# Fitting a nanobody to a Stackebrandtia albiflava monooxygenase

The surface this nanobody covers on the antibiotic biosynthesis monooxygenase from Stackebrandtia albiflava runs from an arginine-bearing helix, through a proline-rich stretch and another helical segment, to a loop and a strand. All structures and binding outcomes here come from computation, not measurement.

Target sequence: MSVVTITRFHSDAASEELVARHTALVEATRAVNPGLASTWLGRASDDAWVGVWRWEDAAALDAARRNPPAEAPAVFGLATTTPTVEEVTITDLR

Starting nanobody: QVQLQESGGGLVQAGGSLRLSCAASGNISSLYLVGWYRQAPGKEREFVAAIYSSGGAFYADSVKGRFTISRDNAKNTVYLQMNSLKPEDTAVYYCASDGDGYWGQGTQVTVSS

Here is the predicted structure of the unmutated complex.
């Protein structure tokens, strides 16, 4: 079953910089984790952000978490709070 | 929620080592990501290291190879082992999880030349 991670954090960085660093992280992750299906990055409010990453299954997510790419610090370094993460198992996808 | 308390700071000579602790008041295994940040006088707070509940860790370039983050779920604690310390590592170190926006008092690390 597909798994989605929902990551919430705050940042004062310019949207363009955060988007660029998130893009680099996604590309690096997907290059070695073929189970990363789709990603979204959105802004919930002026400084509140939400990243949504869909994984083909839990094994793909687990593999990525064991070896985070070198691009991860650049994204988390823009966060003014430690990100919160929720994992959701997708039971219905249309 | 889970409260985090930093400890283990102190004064150390350059080249020395310290281990910081981040103790949780509740079950630390419920915390997906725990991180260390630091702030030196007159500088912005910067990211140091973070560890996922799965054990995967990542580091700022400035500390890679010298610092190691780890977690011990049985003790509800995340550690930051700091080796080969340099004067530029002098800062207040904070651990954080869950994006509540509040920083604790931190633990002071002072590295003398």
């Amino acid at each position: 079953m597909s798994v989605v991670t929902i990551t919430r954090f705050h940042s004062d960085a310019a949207s363009e910089e955060l988007v660029a660093r998130h893009t680099a992280l996604v590309e690096a992750t997907r290059a070695v984790n073929p189970g990363l299906a789709s990603t979204w990055l959105g802004r919930a409010s002026d400084d509140a952000w939400v990243g949504v990453w869909r994984w083909e299954d839990a094994a793909a997510l687990d593999a990525a978490r064991r070896n985070p790419p070198a691009e991860a610090p650049a994204v988390f370094g823009l966060a003014t709070t430690t990100p919160t993460v929720e994992e959701v198992t997708i039971t219905d996808l249309r | 929620q889970v409260q985090l308390q930093e400890s283990g700071g102190g004064l150390v000579q350059a080249g020395g080592s310290l281990r910081l602790s981040c103790a949780a008041s509740g079950n630390i295994s419920s915390l997906y990501l725990v991180g260390w940040y630091r702030q030196a006088p007159g500088k912005e707070r910067e990211f140091v290291a973070a560890i996922y509940s799965s054990g995967g860790a990542f580091y700022a370039d400035s500390v890679k190879g010298r610092f190691t983050i780890s977690r011990d779920n049985a003790k509800n604690t995340v550690y930051l082992q700091m080796n080969s310390l340099k004067p530029e590592d002098t800062a207040v170190y904070y651990c954080a999880s869950d994006g509540d926006g509040y920083w604790g008092q931190g633990t002071q690390v002072t590295v003398s030349s």

Numbering is sequential along each chain, not by an antibody scheme. Each trial mutates the best design so far, called the parent. The first parent is the starting nanobody, which has no reliably predicted binding pose.

## CDR2 and its neighbors

In trial 1, the calculations indicate that Y52D disfavors complex formation. Neither version settles on the target convincingly, so contacts cannot explain why trading this CDR2 ring for an acid hurts.

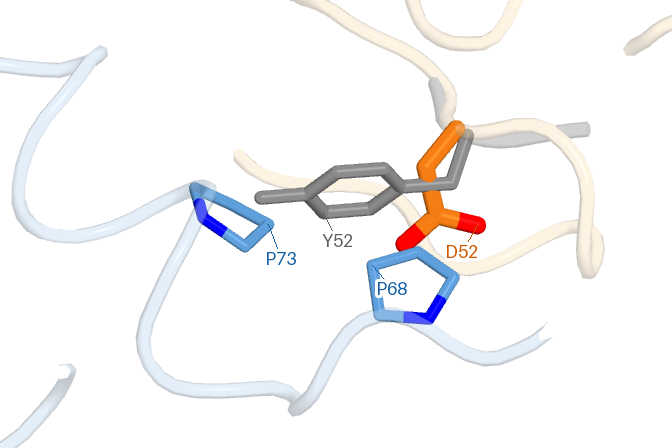
Y52D near target Pro68 and Pro73, the parent overlaid on the variant's pose, with the old side chain gray, the new one orange and target residues blue. In every panel, a dashed line is a polar contact in that particular model; the text goes by what most predictions agree on, which may be fewer bonds.

In trial 2, G35L with Y52W greatly strengthens predicted binding. A defined pose appears: Leu35 in CDR1 rests against target Phe76 and Pro83, and Trp52 lies against target Arg65. Leucine plausibly fills space that glycine leaves empty, while an indole offers arginine a broad aromatic face. This trial cannot divide the credit, and both mutations carry forward.

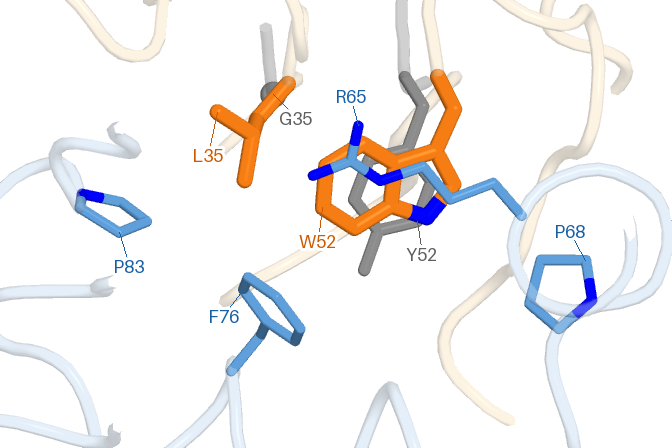
Y52W and G35L with target Arg65, Pro68, Phe76 and Pro83.

Trial 3 tests F58Y, A96D and S97R, and the result is modelled as a far looser binder. In the parent, CDR2's Phe58 nestles among target Pro68, Ala72, Pro73 and Phe76. In CDR3, Ala96 sits against target Thr82, and Ser97 grazes target Thr82 and Pro83. The variant has no dependable pose, perhaps because a hydroxyl and two charges are hard to accommodate there.

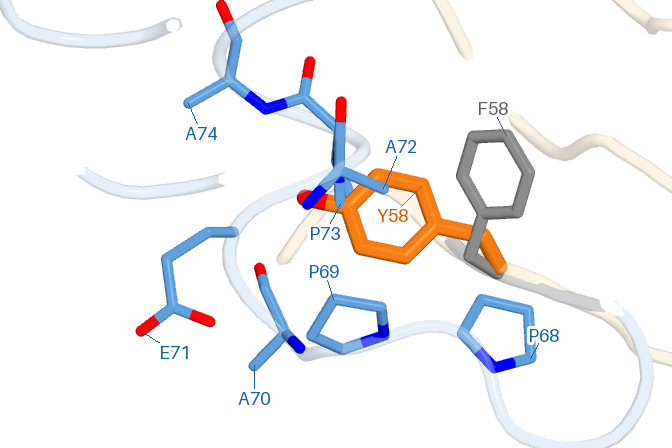
F58Y overlaid on the parent's pose, beside target Pro68 through Ala74.

With W52E in trial 4, the nanobody is expected to grip far more loosely. The tryptophan contact with target Arg65 goes, and the pose becomes uncertain. Glutamate could in principle pair with arginine, but a broad packing surface seems to matter more here than opposite charge.

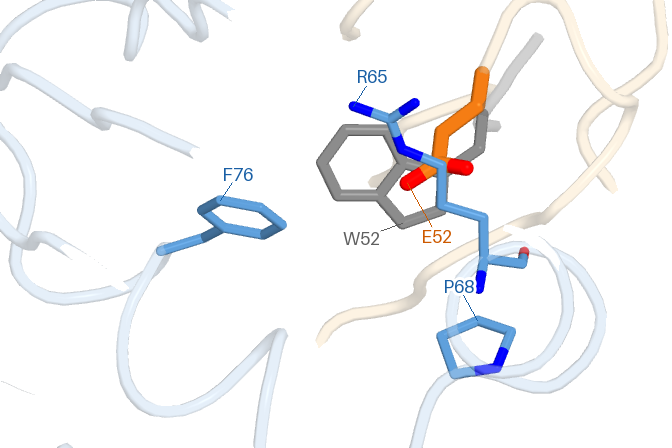
W52E with target Arg65, Pro68 and Phe76.

## The proline patch and the Thr82 loop

Trial 5, F58W with D98Y, falls far below the parent in predicted binding. The parent's Phe58 occupies the proline patch and its Asp98 leans on target Thr84 and Val85, whereas the variant cannot be placed reliably. Both replacements are larger, so crowding at either site is plausible.

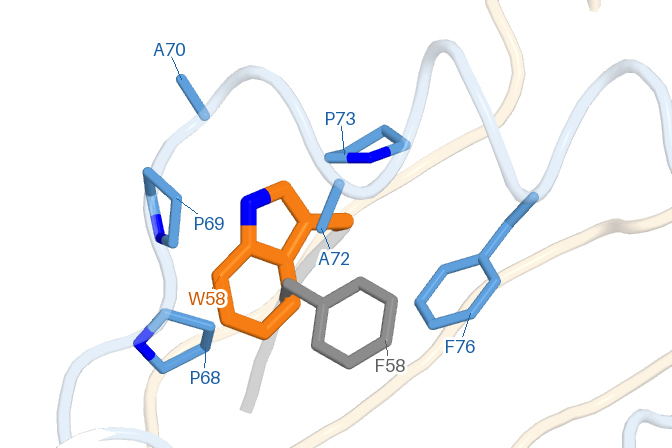
F58W with target Pro68, Ala72, Pro73 and Phe76.

Introducing L33V, A96Q and D100N in trial 6 sharply lowers computed binding. In the parent, Leu33 of CDR1 meets target Phe76, while Ala96 and, faintly, Asp100 touch target Thr82. No clear pose survives. Valine may fall short of the ring, or glutamine may overfill alanine's space.

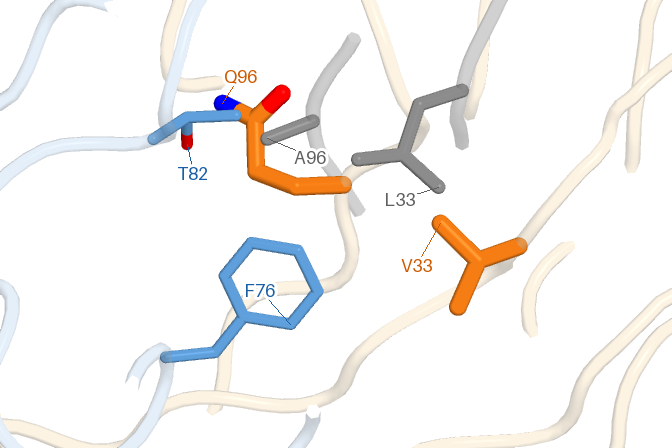
A96Q and L33V with target Phe76 and Thr82.

For trial 7, the calculations indicate that G56A, Y59F and A96L strongly disfavor the complex. The parent's Gly56 skims target Arg65, Arg66 and Pro68, its Tyr59 brushes target Pro73, and its Ala96 abuts target Thr82. The variant's placement is unresolved, possibly because positions 56 and 96 have little spare room.

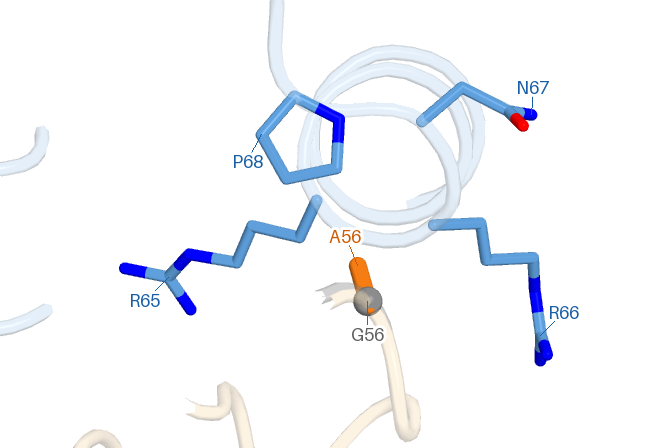
G56A overlaid on the parent's pose, beside target Arg65 through Pro68.

In trial 8, the combination of S54K, D98P and Y102R weakens predicted binding. Binder Ser54 hydrogen-bonds to the backbone of target Arg65, whereas Lys54 only grazes target Arg66, where like charges may repel. Pro98 trades aspartate's packing for glancing contact with target Pro83 and Val85, and Arg102 loses tyrosine's light touch on target Thr82. Binder Tyr32 and Leu35 also come away from target Glu87 and Pro83, respectively.

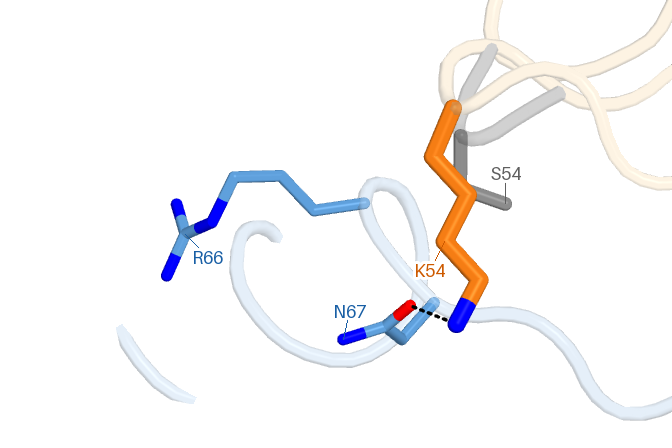
S54K near target Arg66 and Asn67, with the parent overlaid on the variant's pose.

Trial 9 tests F58L alone, giving a far looser binder in the model. Phenylalanine spans target Pro68, Ala72, Pro73 and Phe76, but leucine supports no convincing pose. Hydrophobicity alone is apparently insufficient. A flat aromatic ring can stack against prolines and another aromatic in a way that a branched chain cannot.

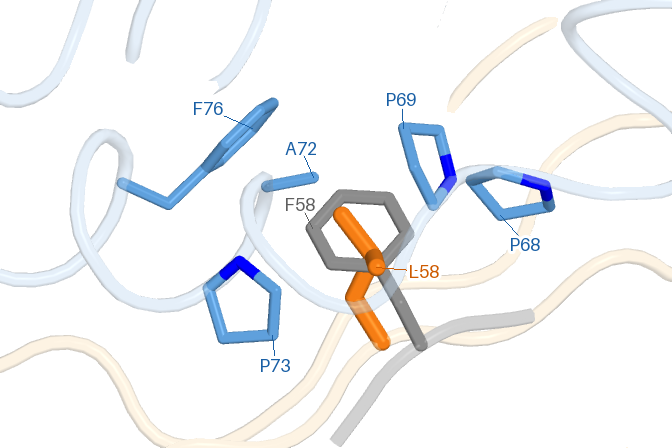
F58L with target Pro68, Ala72, Pro73 and Phe76.

Once A57F, F58I and A96T are made in trial 10, the expected grip is far looser. The parent's Ala57 brushes target Pro68, its Phe58 fills the patch and its Ala96 meets target Thr82, while the variant's contacts are uncertain. Losing the ring at 58 could be enough to explain this, and a new ring next door does not rescue the combination.

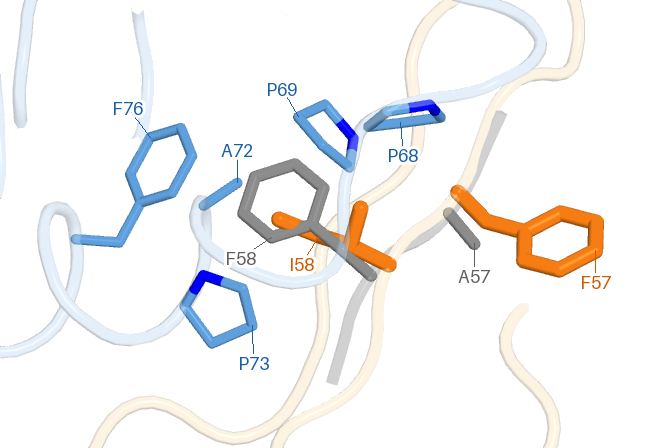
F58I and A57F with target Pro68, Ala72, Pro73 and Phe76.

## CDR1, the strand and Phe76

Trial 11, Y32N, roughly matches the parent in predicted binding. Tyrosine lies across target Val85 and Glu87, whereas asparagine hydrogen-bonds to the Val85 backbone, and binder Trp103 loses its contact with target Thr81. The new bond may offset the lost packing. The parent keeps Tyr32.

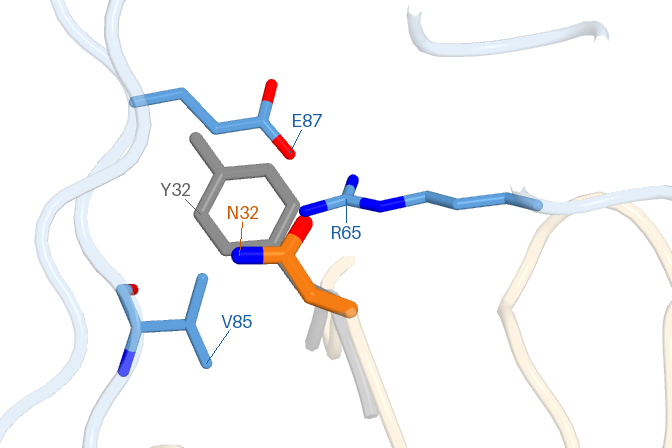
Y32N with target Arg65, Val85 and Glu87.

Introducing L33P in trial 12 greatly lowers computed binding. Leucine's contact with target Phe76 gives way to an undefined pose. Proline has less reach, constrains the backbone and lacks an amide hydrogen, so it may disturb both the contact and the shape of CDR1.

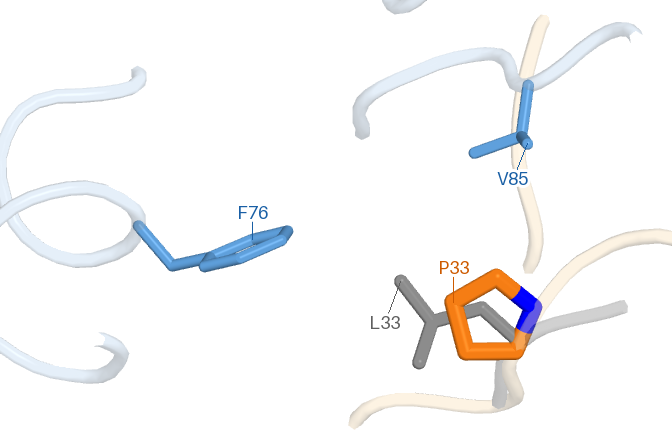
L33P overlaid on the parent's pose, with target Phe76 and Val85.

In trial 13, the calculations indicate that Y32K favors complex formation. Lysine keeps both of tyrosine's target partners, Val85 and Glu87. Its methylenes can cover the valine while its positive tip probably complements the glutamate, although no salt bridge is modelled. Lys32 joins the parent.

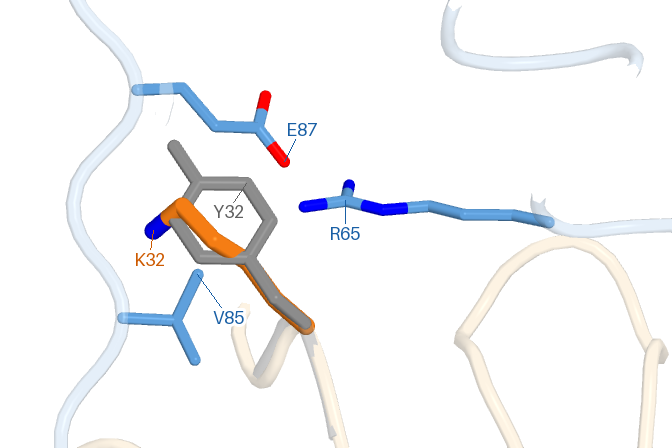
Y32K with target Arg65, Val85 and Glu87.

In trial 14, K32W greatly weakens predicted binding. Tryptophan still meets target Glu87, but gives up target Val85 and the positive charge. Since tyrosine and asparagine perform alike here, an aromatic ring seems to offer no special advantage, and the bulky indole may fit poorly.

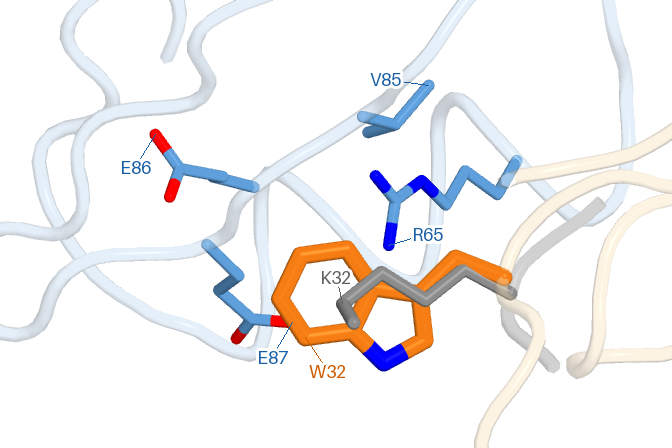
K32W with target Arg65, Val85, Glu86 and Glu87.

## CDR2 at the arginine helix, CDR3 at the loop

Trial 15, combining G56F, F58L and G101S, is predicted to underperform the parent by a wide margin. The parent's Gly56 lies close to target Arg65, Arg66 and Pro68, and its Gly101 backbone hydrogen-bonds to target Thr82. The variant has no trustworthy pose. F58L is already damaging alone in trial 9, so little can be concluded about either glycine.

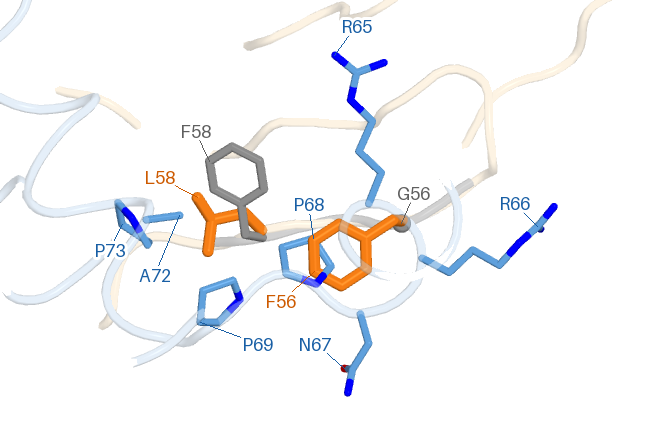
F58L and G56F overlaid on the parent's pose, near target Arg65, Arg66, Pro68 and Pro73.

Introducing W52I in trial 16 steeply lowers modelled binding. Without the indole against target Arg65, the nanobody finds no clear position. Isoleucine is hydrophobic but has no flat face, which supports the idea that this arginine prefers a broad ring.

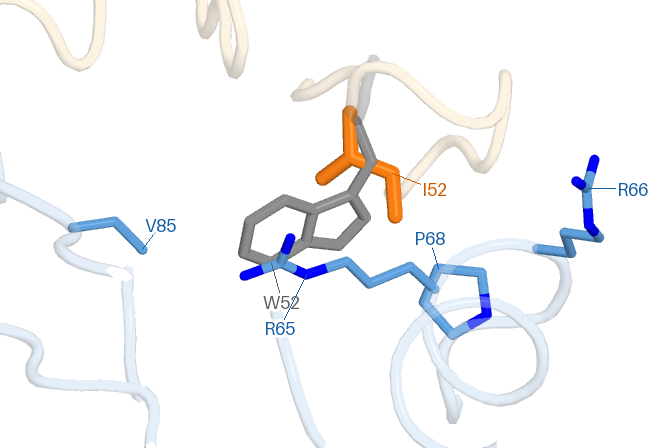
W52I overlaid on the parent's pose, with target Arg65, Arg66, Pro68 and Val85.

For trial 17, the calculations indicate that K32S, F58L and G101E strongly disfavor the complex. These replace the lysine on target Val85 and Glu87, the ring in the proline patch and the glycine bonded to target Thr82, leaving the pose in doubt. Leu58 is again a likely cause, and shortening residue 32 may add to the loss.

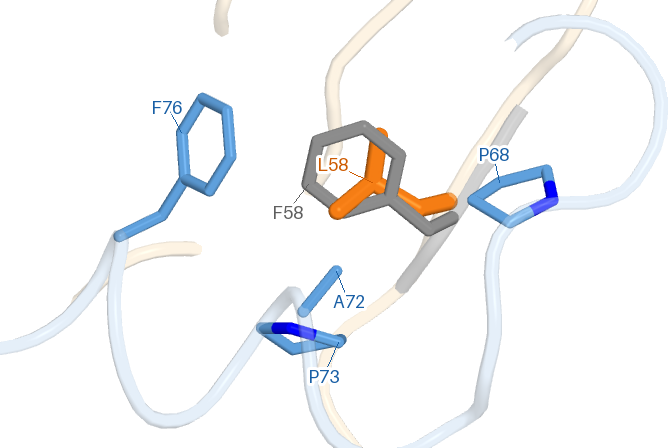
F58L with target Pro68, Ala72, Pro73 and Phe76.

In trial 18, the combination of S54A, Y59D and G101D strengthens predicted binding. Where Ser54 bonds to the backbone of target Arg65, Ala54 packs against that residue and uses its own backbone to hydrogen-bond to target Arg66. Asp59 brushes target Pro73 as tyrosine does, and Asp101 gives up glycine's bond to target Thr82 without finding a steady partner.

Neighboring contacts shift too. Binder Gly56 and Gly99 gain backbone-to-backbone hydrogen bonds with target Arg65 and Pro83, respectively, and the binder's Asp100 backbone bonds to target Thr82. Meanwhile, binder Leu35 leaves target Phe76 and Pro83, and binder Tyr37 loses its bond to the Phe76 backbone. The new bonds may outweigh these losses, though no single mutation can be credited. All three carry forward.

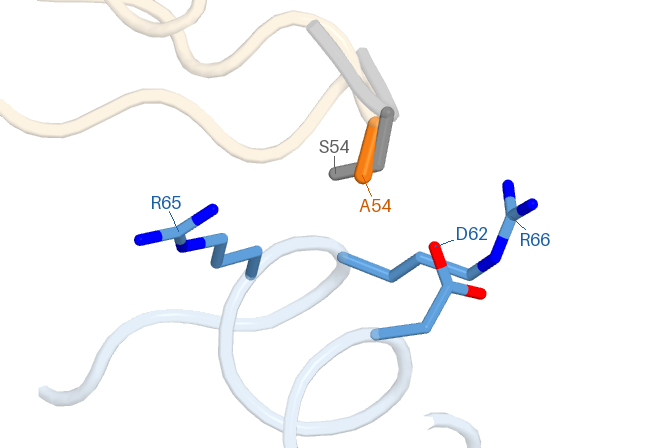
S54A with target Asp62, Arg65 and Arg66.

Trial 19 tests W52Y with D98S, and the result is computed to be a far looser binder. Trp52 bridges target Arg65 and Val85, whereas Tyr52 meets target Arg65 and Pro68. Ser98 replaces aspartate's packing on target Val85 with faint contacts to target Thr82, Pro83 and Val85, and binder Lys32 also loses that valine. Uncovering Val85 is a plausible cause, but the two mutations are not separated.

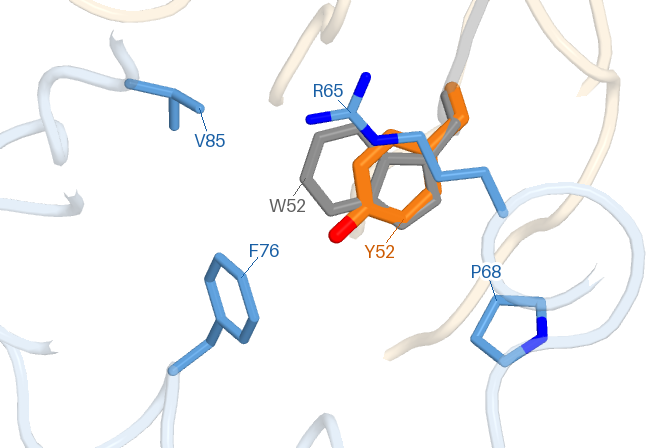
W52Y with target Arg65, Pro68, Phe76 and Val85.

## The whole interface

The best design comes from trial 18 and carries Y32K, G35L, Y52W, S54A, Y59D and G101D. Its interface is confidently modelled, and its predicted binding is far better than the starting nanobody's.

Final sequence: QVQLQESGGGLVQAGGSLRLSCAASGNISSLKLVLWYRQAPGKEREFVAAIWSAGGAFDADSVKGRFTISRDNAKNTVYLQMNSLKPEDTAVYYCASDGDDYWGQGTQVTVSS

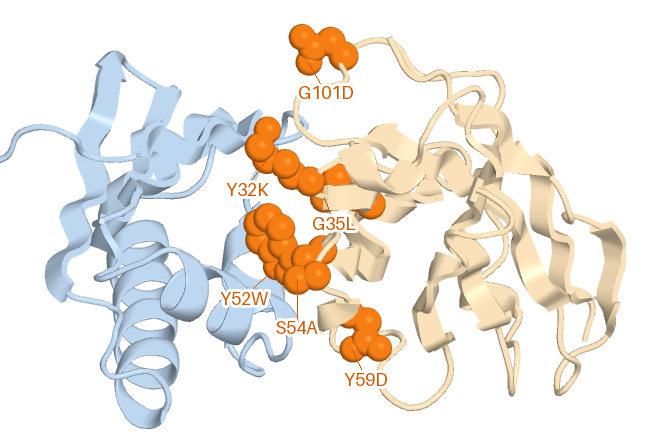
The final complex, with the target pale blue, the binder pale orange and side chains that differ from the start as orange spheres.

The predictions favor two aromatic anchors on the binder: Trp52 against target Arg65 and Val85, and Phe58 among target Pro68, Ala72, Pro73 and Phe76. Binder Leu33 also covers target Phe76, and framework Phe47 lies over target Pro73, Phe76 and Gly77. At binder position 32, the long, positive lysine does best of those tried beside target Val85 and Glu87, with binder Asp98 helping to cover the valine.

Around these, the favored design keeps Ala54, Gly56 and Gly99 small, and their backbones hydrogen-bond to the target, as does that of Asp100. Framework Arg45 adds a bond to the backbone of target Thr80.

The predictions argue against acidic or aliphatic replacements at binder position 52, leucine at 58, proline at 33 and tryptophan at 32. Other replacements at 58 and larger residues at 96 also fare poorly, but only in combinations, so those warnings are less certain.